The target is a phosphoribosyltransferase domain-containing protein from Salipaludibacillus: MPVQHRALYTYTPFLQEVIARFKYRGDAEIARLFSGDLKKASRELGHIDIVTVIPLMEERLWERGFNQGLLLAEKFPYVELLERTGAAEKQSKRHRQARIEALDGVFQLTEKGMNVSYDGKRILLIDDIYTTGATLHAAASVFYTNGAKEIFGLTVARATGSLKKTFNT

The starting design is a 71-residue minibinder: NKKKKKIYKKKEKKFKEVEEFFMEKLKSILSNDDEDEEEVKLNIKEFKKVYRLFKRLVRRFIKKVRRELRR

Computed backbone of the complex, before any changes:
């Protein structure tokens, strides 16, 4: 299923360090650097009915019970519609590399998300990094199965060419 | 307002820590003698974009503080 994706920056070693700082050290001011520009970039997508955030896939961040990716979306009227399944938790513990390749069934709707109508809706997904697109497509599959019309993705960074990696620590 | 001053001083200290982080990463980029010149150029290009964004946000904060503490 198609996802129309845009990123603010190319994923470089510098961007890796910036993203790691807000994800692992909880530096909210770094995450907030990007929220305004993500909002501006969304204006080029046309009308958006629903904005949601991809749950962070890192096991240790997930265990904190708090998704720092939400700070990226703070300028949007976002709703938390996705959560990780038990299968995603098991895969995250086994292999970082295999996580990208085994993203089928990794997301499900939250309790709140089950009470939302997706029929004919244009949905924006916010995330930190786009590499292969597997995460965004796994999320989009959930919404398309529930009748969504069109899925968009916005990220801080996108890996390209020789800088593209199958995992990021 | 002493409460506002305390909050602003805390945020100013945080911005200094973030700037130190950015300067540390810039030094790392510039001291890396690894071969791929195009990767270094791209890394510097993205650093410049993010750093400009950071400096603009700091400037807005300082301007806001000066206005609010004046009146």
């Amino acid at each position: 299923m198609p996802v129309q994706h845009r990123a603010l920056y190319t994923y470089t070693p510098f961007l890796q360090e910036v993203i790691a700082r807000f994800k692992y050290r909880g530096d909210a001011e770094i995450a907030r650097l990007f929220s305004g520009d993500l909002k501006k970039a969304s204006r080029e997508l046309g009308h958006i009915d629903i904005v949601t955030v991809i749950p962070l896939m890192e096991e240790r961040l997930w265990e904190r019970g708090f998704n720092q990716g939400l700070l990226l979306a703070e300028k949007f009227p976002y709703v938390e519609l996705l959560e990780r399944t038990g299968a995603a938790e098991k895969q995250s513990k086994r292999h970082r590399q295999a996580r990208i390749e085994a993203l089928d069934g990794v997301f499900q709707l939250t309790e709140k998300g089950m009470n939302v109508s997706y029929d004919g809706k244009r949905i924006l997904l916010i995330d930190d990094i786009y590499t292969t697109g597997a995460t965004l497509h796994a999320a989009a599959s959930v919404f398309y199965t529930n009748g969504a019309k069109e899925i968009f993705g916005l990220t801080v960074a996108r890996a390209t060419g020789s800088l593209k990696k199958t995992f990021n620590t | 307002n002493k409460k506002k001053k305390k909050i602003y001083k805390k945020k100013e200290k945080k911005f200094k820590e973030v700037e130190e982080f950015f300067m540390e990463k810039l030094k790392s980029i510039l001291s890396n003698d690894d071969e791929d010149e195009e990767e270094v150029k791209l890394n510097i290009k993205e650093f410049k974009k993010v750093y400009r964004l950071f400096k603009r946000l700091v400037r807005r904060f300082i301007k806001k503080v000066r206005r609010e503490l004046r009146r």

The site is largely helical. The binder's first helix lies against target Phe14, Glu17, Val18, Arg21, Ile30 and Leu33. Its second shares target Phe14 and Leu33, meets Pro13, Leu15 and Phe34, and reaches a loop bearing Tyr9, Thr10 and Thr12.

Every structure and outcome here comes from computation, with no assay behind it. Each step mutates the parent, meaning the best binder design so far.

Problem: Is p.Lys14Ser/p.Phe22Leu/p.Val50Ile predicted to bind better or worse than the parent?

Solution: Far worse. Binder Leu22 keeps target Phe14 but loses Leu33, while binder Ile50 trades target Phe34 for Leu15. Binder position 14 stays marginal. The pose shifts and binder Asn43 loses its hydrogen bonds, suggesting that reshaping the hydrophobic core disturbs polar contacts too.

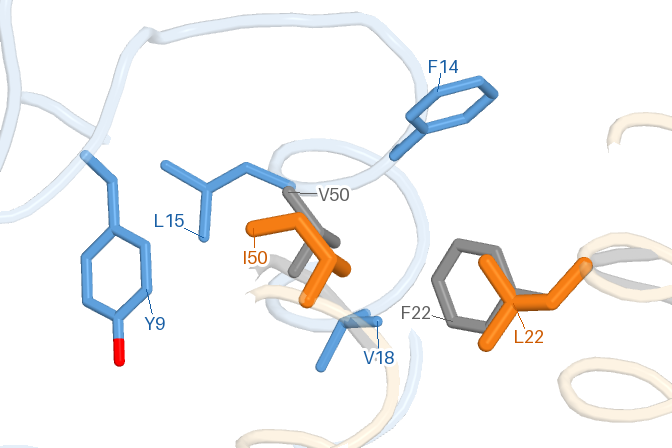
Mutations p.Phe22Leu/p.Val50Ile near target Tyr9, Phe14 and Leu15, with the parent overlaid on the new pose; old side chains are gray, new ones orange and target residues blue. These views use one predicted model apiece and draw its polar contacts as dashes; some don't hold up in repeat predictions, and the text doesn't count them.

Problem: Which is expected to bind more tightly, p.Phe21Trp/p.Asn43Asp/p.Phe47Ile or the parent?

Solution: The parent. Binder Phe21 rests against target Glu17, Val18, Arg21 and Ile30, whereas the bulkier tryptophan only grazes target Glu17 in a shifted pose. Binder Asp43 forfeits hydrogen bonds to target Thr12 and the Phe14 backbone, and the isoleucine scarcely reaches that phenylalanine.

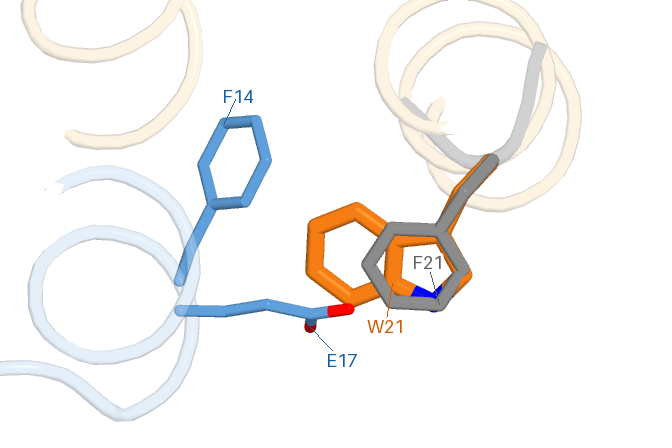
Mutation p.Phe21Trp near target Phe14 and Glu17, with the parent overlaid.

Problem: Does p.Glu17Trp/p.Asn43Tyr gain or lose predicted affinity?

Solution: It loses a great deal, and the binder cannot be placed reliably. In the parent, binder Glu17 only brushes target Arg21, while binder Asn43 hydrogen-bonds to target Thr12 and Phe14. Tyrosine may be too large for that close approach.

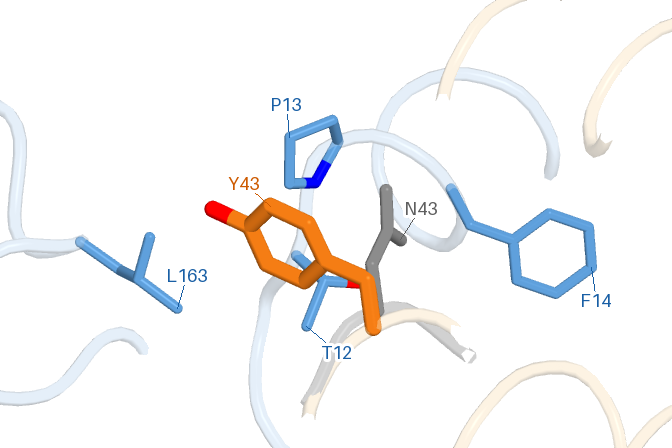
Mutation p.Asn43Tyr on the parent's pose, near target Thr12, Pro13 and Phe14.

Problem: Predicted gain, loss or no change from p.Val18Ile/p.Phe22Tyr?

Solution: A large loss, with no dependable pose. Binder Val18 normally meets target Ile30, and binder Phe22 spans target Phe14 and Leu33. This nonpolar patch may lack room for an extra methyl or hydroxyl.

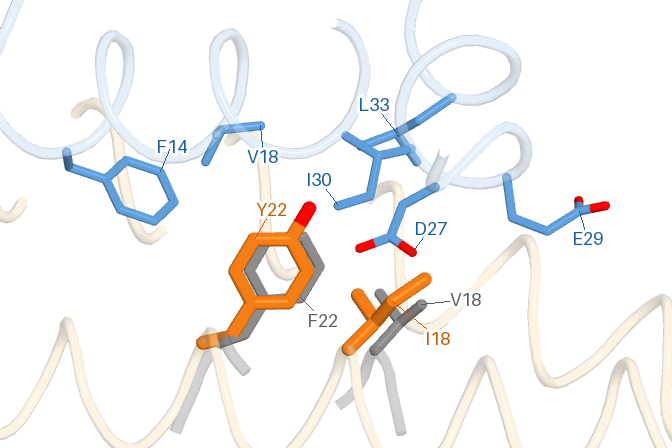
Mutations p.Val18Ile/p.Phe22Tyr near target Phe14, Ile30 and Leu33.

Problem: Suppose p.Ile7Glu/p.Val50Ile is present. Is modelled binding poorer?

Solution: Yes, poorer. Binder position 7 makes no lasting contact either way, and Ile50 keeps valine's partners, target Tyr9, Phe14 and Phe34. Binder Glu46 leaves target Leu15 but hydrogen-bonds to Thr12, and binder Lys11 gains a salt bridge to target Glu29. These contacts do not clearly explain the loss.

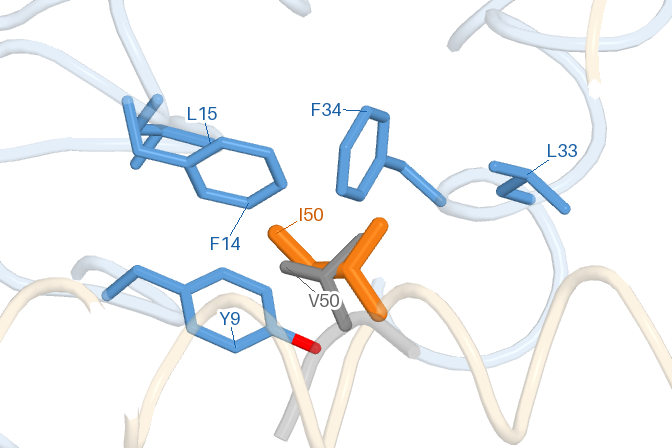
Mutation p.Val50Ile near target Tyr9, Phe14 and Phe34.

Problem: Is p.Lys25Gln/p.Lys49Arg/p.Leu57Gln predicted to bind better or worse than the parent?

Solution: Better, so all three mutations carry forward. Binder Arg49 stays against target Tyr9 and adds a hydrogen bond to the Leu8 backbone, plausibly helped by arginine's reach and multiple donors. Binder Gln25 gives up a salt bridge to target Glu17 but still touches it and Phe14, while binder Gln57 retains target Leu33. No one mutation can take the credit.

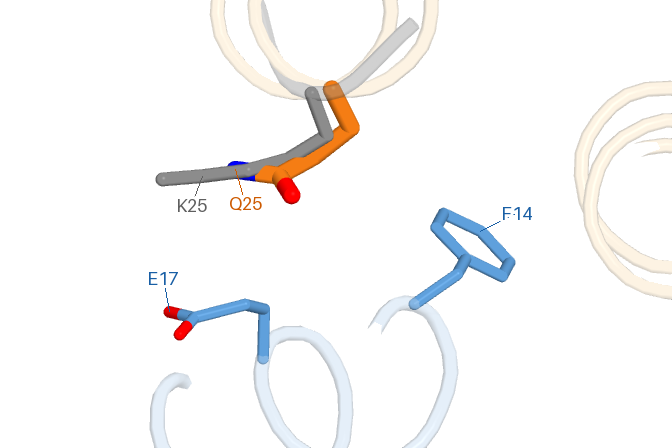
Mutation p.Lys25Gln beside target Phe14 and Glu17.

Problem: Which is expected to bind more tightly, p.Glu46Tyr/p.Val50Ala/p.Gln57Glu or the parent?

Solution: The parent, by far. Binder Tyr46 leaves target Leu15 but adds contacts with Thr10, Thr12 and Phe14. The small binder Ala50 loses target Tyr9 and Phe34, binder Glu57 hardly reaches target Leu33, and binder Arg49 swaps its backbone bond for a salt bridge to target Asp37. Lost packing may outweigh the additions.

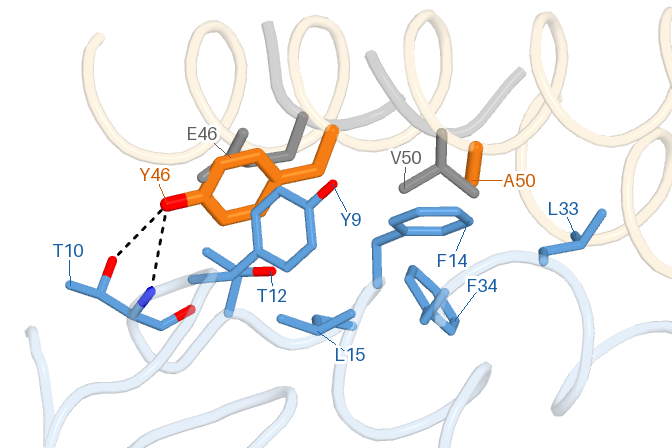
Mutations p.Glu46Tyr/p.Val50Ala near target Tyr9, Thr10, Phe14 and Phe34.

Problem: Does p.Glu17Gln/p.Phe21Tyr gain or lose computed affinity?

Solution: It loses heavily, and its placement is uncertain. Binder Glu17 is peripheral, whereas Phe21 nestles against target Val18 and Ile30, where burying a hydroxyl could be costly.

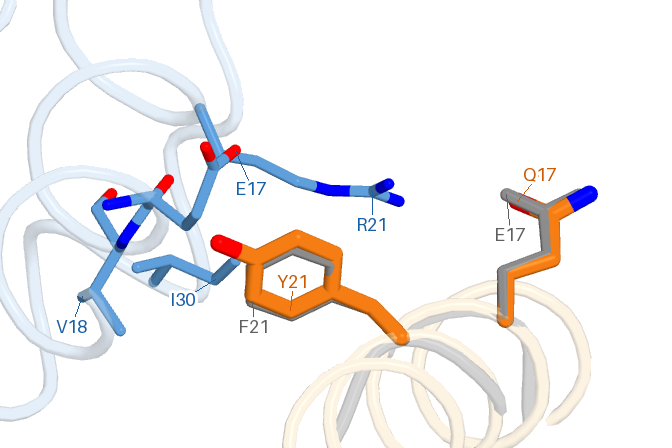
Mutations p.Glu17Gln/p.Phe21Tyr on the parent's pose, near target Val18, Arg21 and Ile30.

Problem: Predicted gain, loss or no change from p.Lys11Arg/p.Phe21Tyr?

Solution: A large loss. Binder Arg11 forms a salt bridge with target Glu29, and binder Tyr21 hydrogen-bonds to the backbone of target Glu17 and Val18. However, binder Leu42 and Glu46 lose target Thr10 and Leu15, respectively. Accommodating the hydroxyl may loosen the second helix's fit.

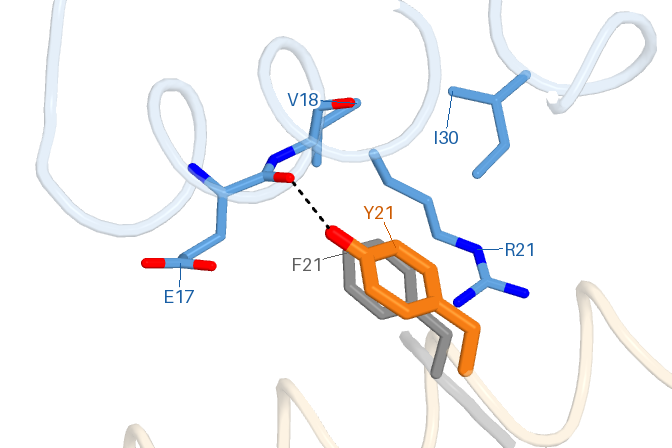
Mutation p.Phe21Tyr among target Glu17, Val18, Arg21 and Ile30.

Problem: Suppose p.Lys14Tyr/p.Ile29Leu/p.Arg49Lys is present. Is predicted binding poorer?

Solution: Yes. Binder Tyr14 replaces a salt bridge to target Asp27 with a hydrogen bond and packing, and binder Leu29 retreats from target Phe14. Binder Lys49 loses the bond to target Leu8, which supports a role for arginine without proving it.

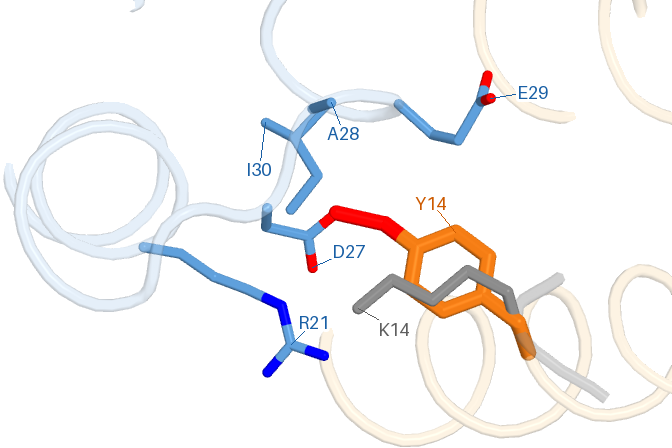
Mutation p.Lys14Tyr near target Asp27 and Glu29.

Problem: Is p.Phe15Leu/p.Glu17Lys/p.Phe22Ser expected to bind better or worse than the parent?

Solution: Far worse, with no trustworthy pose. Serine probably cannot fill the space between target Phe14 and Leu33. The binder also loses the ring that lies on target Glu29 and gains a positive charge near target Arg21.

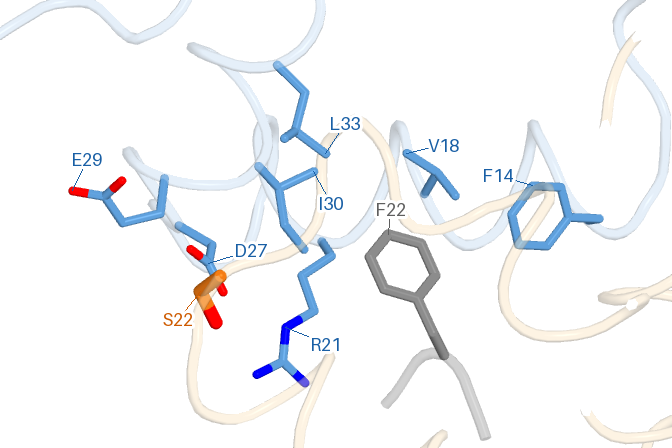
Mutation p.Phe22Ser on the parent's pose, near target Phe14 and Leu33.

Problem: Which is predicted to bind more tightly, p.Gln25Tyr/p.Phe47Val/p.Leu53Lys or the parent?

Solution: The parent, by a wide margin; the variant's position is unresolved. In the parent, Gln25 and Phe47 touch target Phe14, and binder Leu53 meets target Phe34. Resizing the first two and charging the third may spoil the cover over these rings.

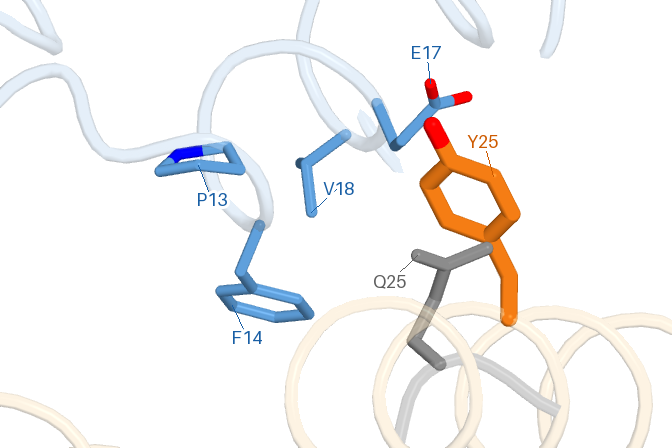
Mutation p.Gln25Tyr on the parent's pose, near target Phe14 and Glu17.

Problem: Does p.Lys14Glu/p.Phe47Tyr gain or lose predicted affinity?

Solution: It loses affinity. Binder Glu14 gives up the salt bridge to target Asp27 and sits near the equally negative Glu29. Binder Tyr47 still touches target Phe14, so repulsion is the more visible explanation, though the hydroxyl may contribute.

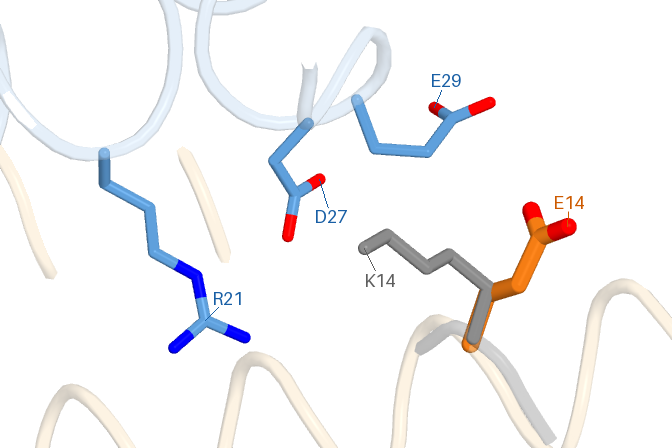
Mutation p.Lys14Glu near target Arg21, Asp27 and Glu29.

Problem: Predicted gain, loss or no change from p.Lys11Arg/p.Glu35Leu?

Solution: Gain, and both mutations carry forward. Where lysine only skims target Glu29, binder Arg11 makes a salt bridge. Binder loop position 35 grazes target Pro13 before and after, and binder Asn43 gains packing against target Thr12. The bridge is a plausible cause, though not isolated, and the result points to binder Tyr21 as the trouble in the earlier pairing with Arg11.

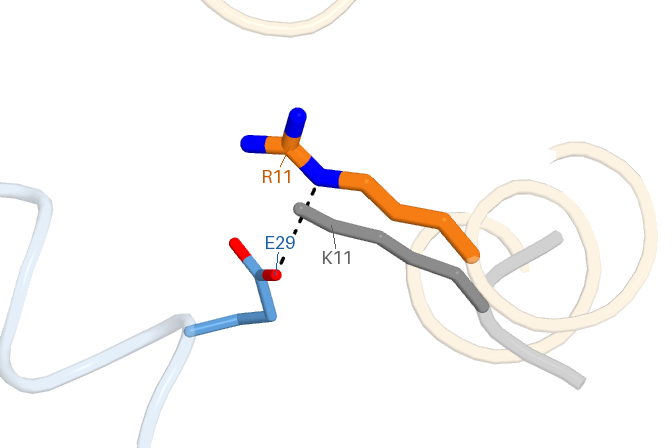
Mutation p.Lys11Arg beside target Glu29.

Problem: Suppose p.Arg11Met/p.Lys14Val/p.Glu46Lys is present. Is modelled binding poorer?

Solution: Yes, much poorer, and no reliable pose emerges. The binder loses two positive charges near target Asp27 and Glu29. It also loses Glu46, which lies against target Tyr9 and Leu15 and hydrogen-bonds to the Thr10 backbone. Either change could matter.

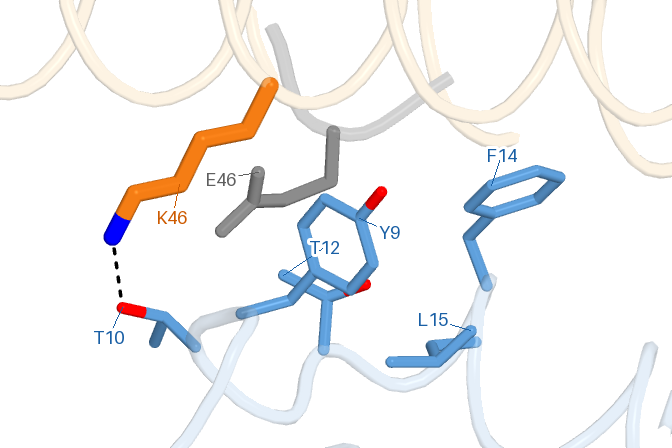
Mutation p.Glu46Lys near target Tyr9, Thr10 and Leu15.

Problem: Is p.Phe22His/p.Val50Tyr predicted to bind better or worse than the parent?

Solution: Far worse, with the docking left in doubt. Histidine brings polarity to target Phe14 and Leu33, while tyrosine probably overfills valine's niche among target Tyr9, Phe14 and Phe34.

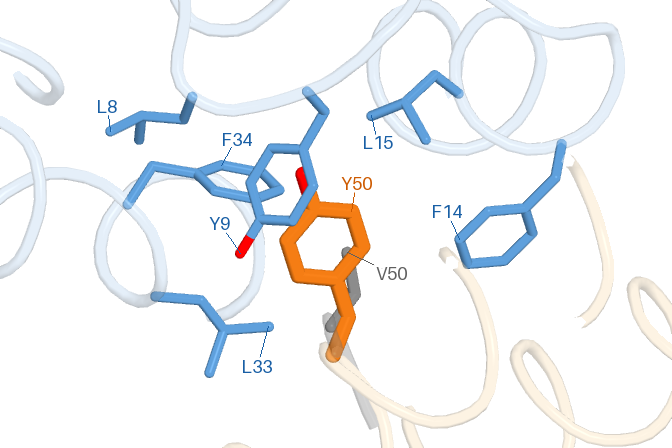
Mutation p.Val50Tyr on the parent's pose, near target Tyr9, Phe14 and Phe34.

Problem: Which is expected to bind more tightly, p.Glu17Leu/p.Glu46Phe or the parent?

Solution: The parent, by far; the variant cannot be positioned with confidence. Binder Glu17 has little contact to lose, but a phenylalanine side chain cannot replace glutamate's hydrogen bond to target Thr10, which may be the greater cost.

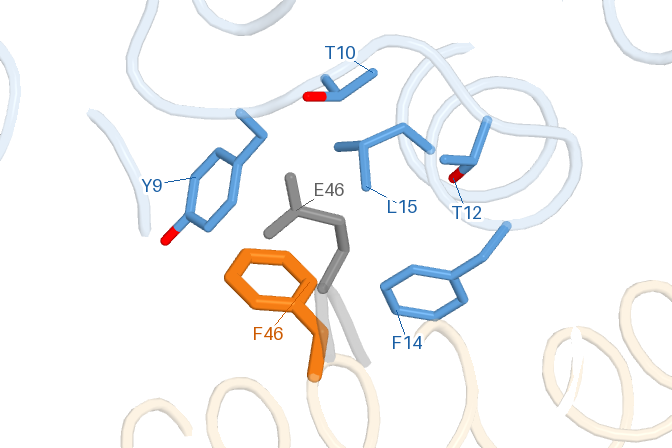
Mutation p.Glu46Phe on the parent's pose, near target Tyr9, Thr10 and Leu15.

Problem: Does p.Glu39Asn/p.Glu46Tyr gain or lose computed affinity?

Solution: It loses heavily, again without a secure pose. Binder Glu39 normally leans on target Leu163, and binder Glu46 fits against target Tyr9, Thr10 and Leu15. Every variant replacing Glu46 fares badly, suggesting that glutamate suits this spot, although each carries other mutations.

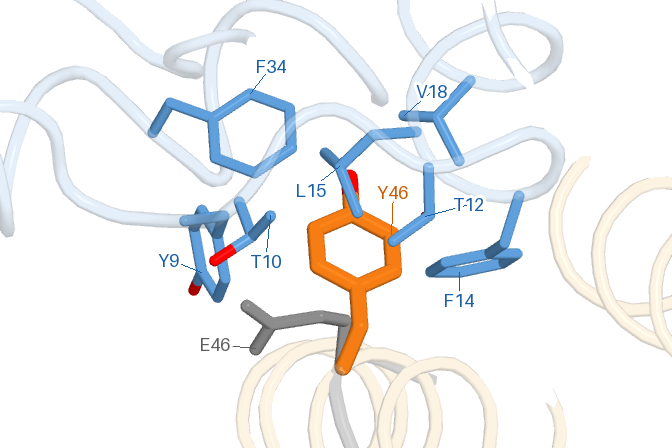
Mutation p.Glu46Tyr on the parent's pose, near target Tyr9, Thr10 and Leu15.

The best design overall, with a confidently predicted interface, carries p.Lys11Arg/p.Lys25Gln/p.Glu35Leu/p.Lys49Arg/p.Leu57Gln: NKKKKKIYKKREKKFKEVEEFFMEQLKSILSNDDLDEEEVKLNIKEFKRVYRLFKRQVRRFIKKVRRELRR

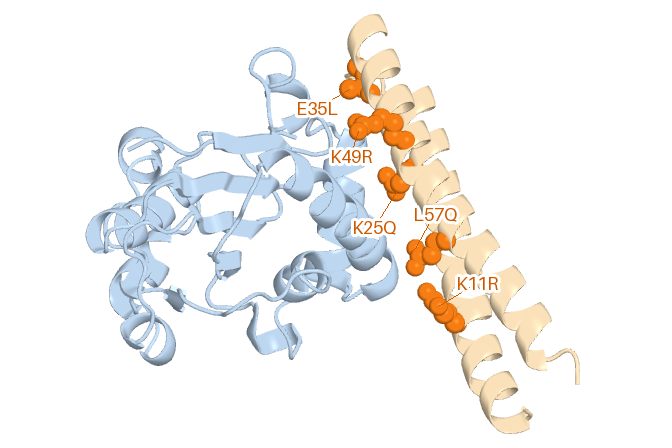
The final complex, with the target pale blue, the binder pale orange and side chains that differ from the start as orange spheres.

The predictions favor a closely fitted hydrophobic core. Binder Phe22, Ile29, Phe47 and Val50 surround target Phe14, binder Val18 and Phe21 cover target Ile30, and binder Phe54 meets target Leu33. Around that core, they favor polar binder residues that reach the target's backbone: Asn43 to Phe14, Glu46 to Thr10 and Arg49 to Leu8. Positive side chains at binder positions 11 and 14 appear to suit the target's acidic Asp27 and Glu29, and glutamine is accommodated at binder positions 25 and 57.

Because the mutations come in groups, these preferences are inferences. The predictions argue against resizing binder Val50, replacing the binder's core phenylalanines even with tyrosine, exchanging its Asn43 or Glu46, or making its position 14 acidic. They favor new polar contacts at the rim that leave the central packing intact.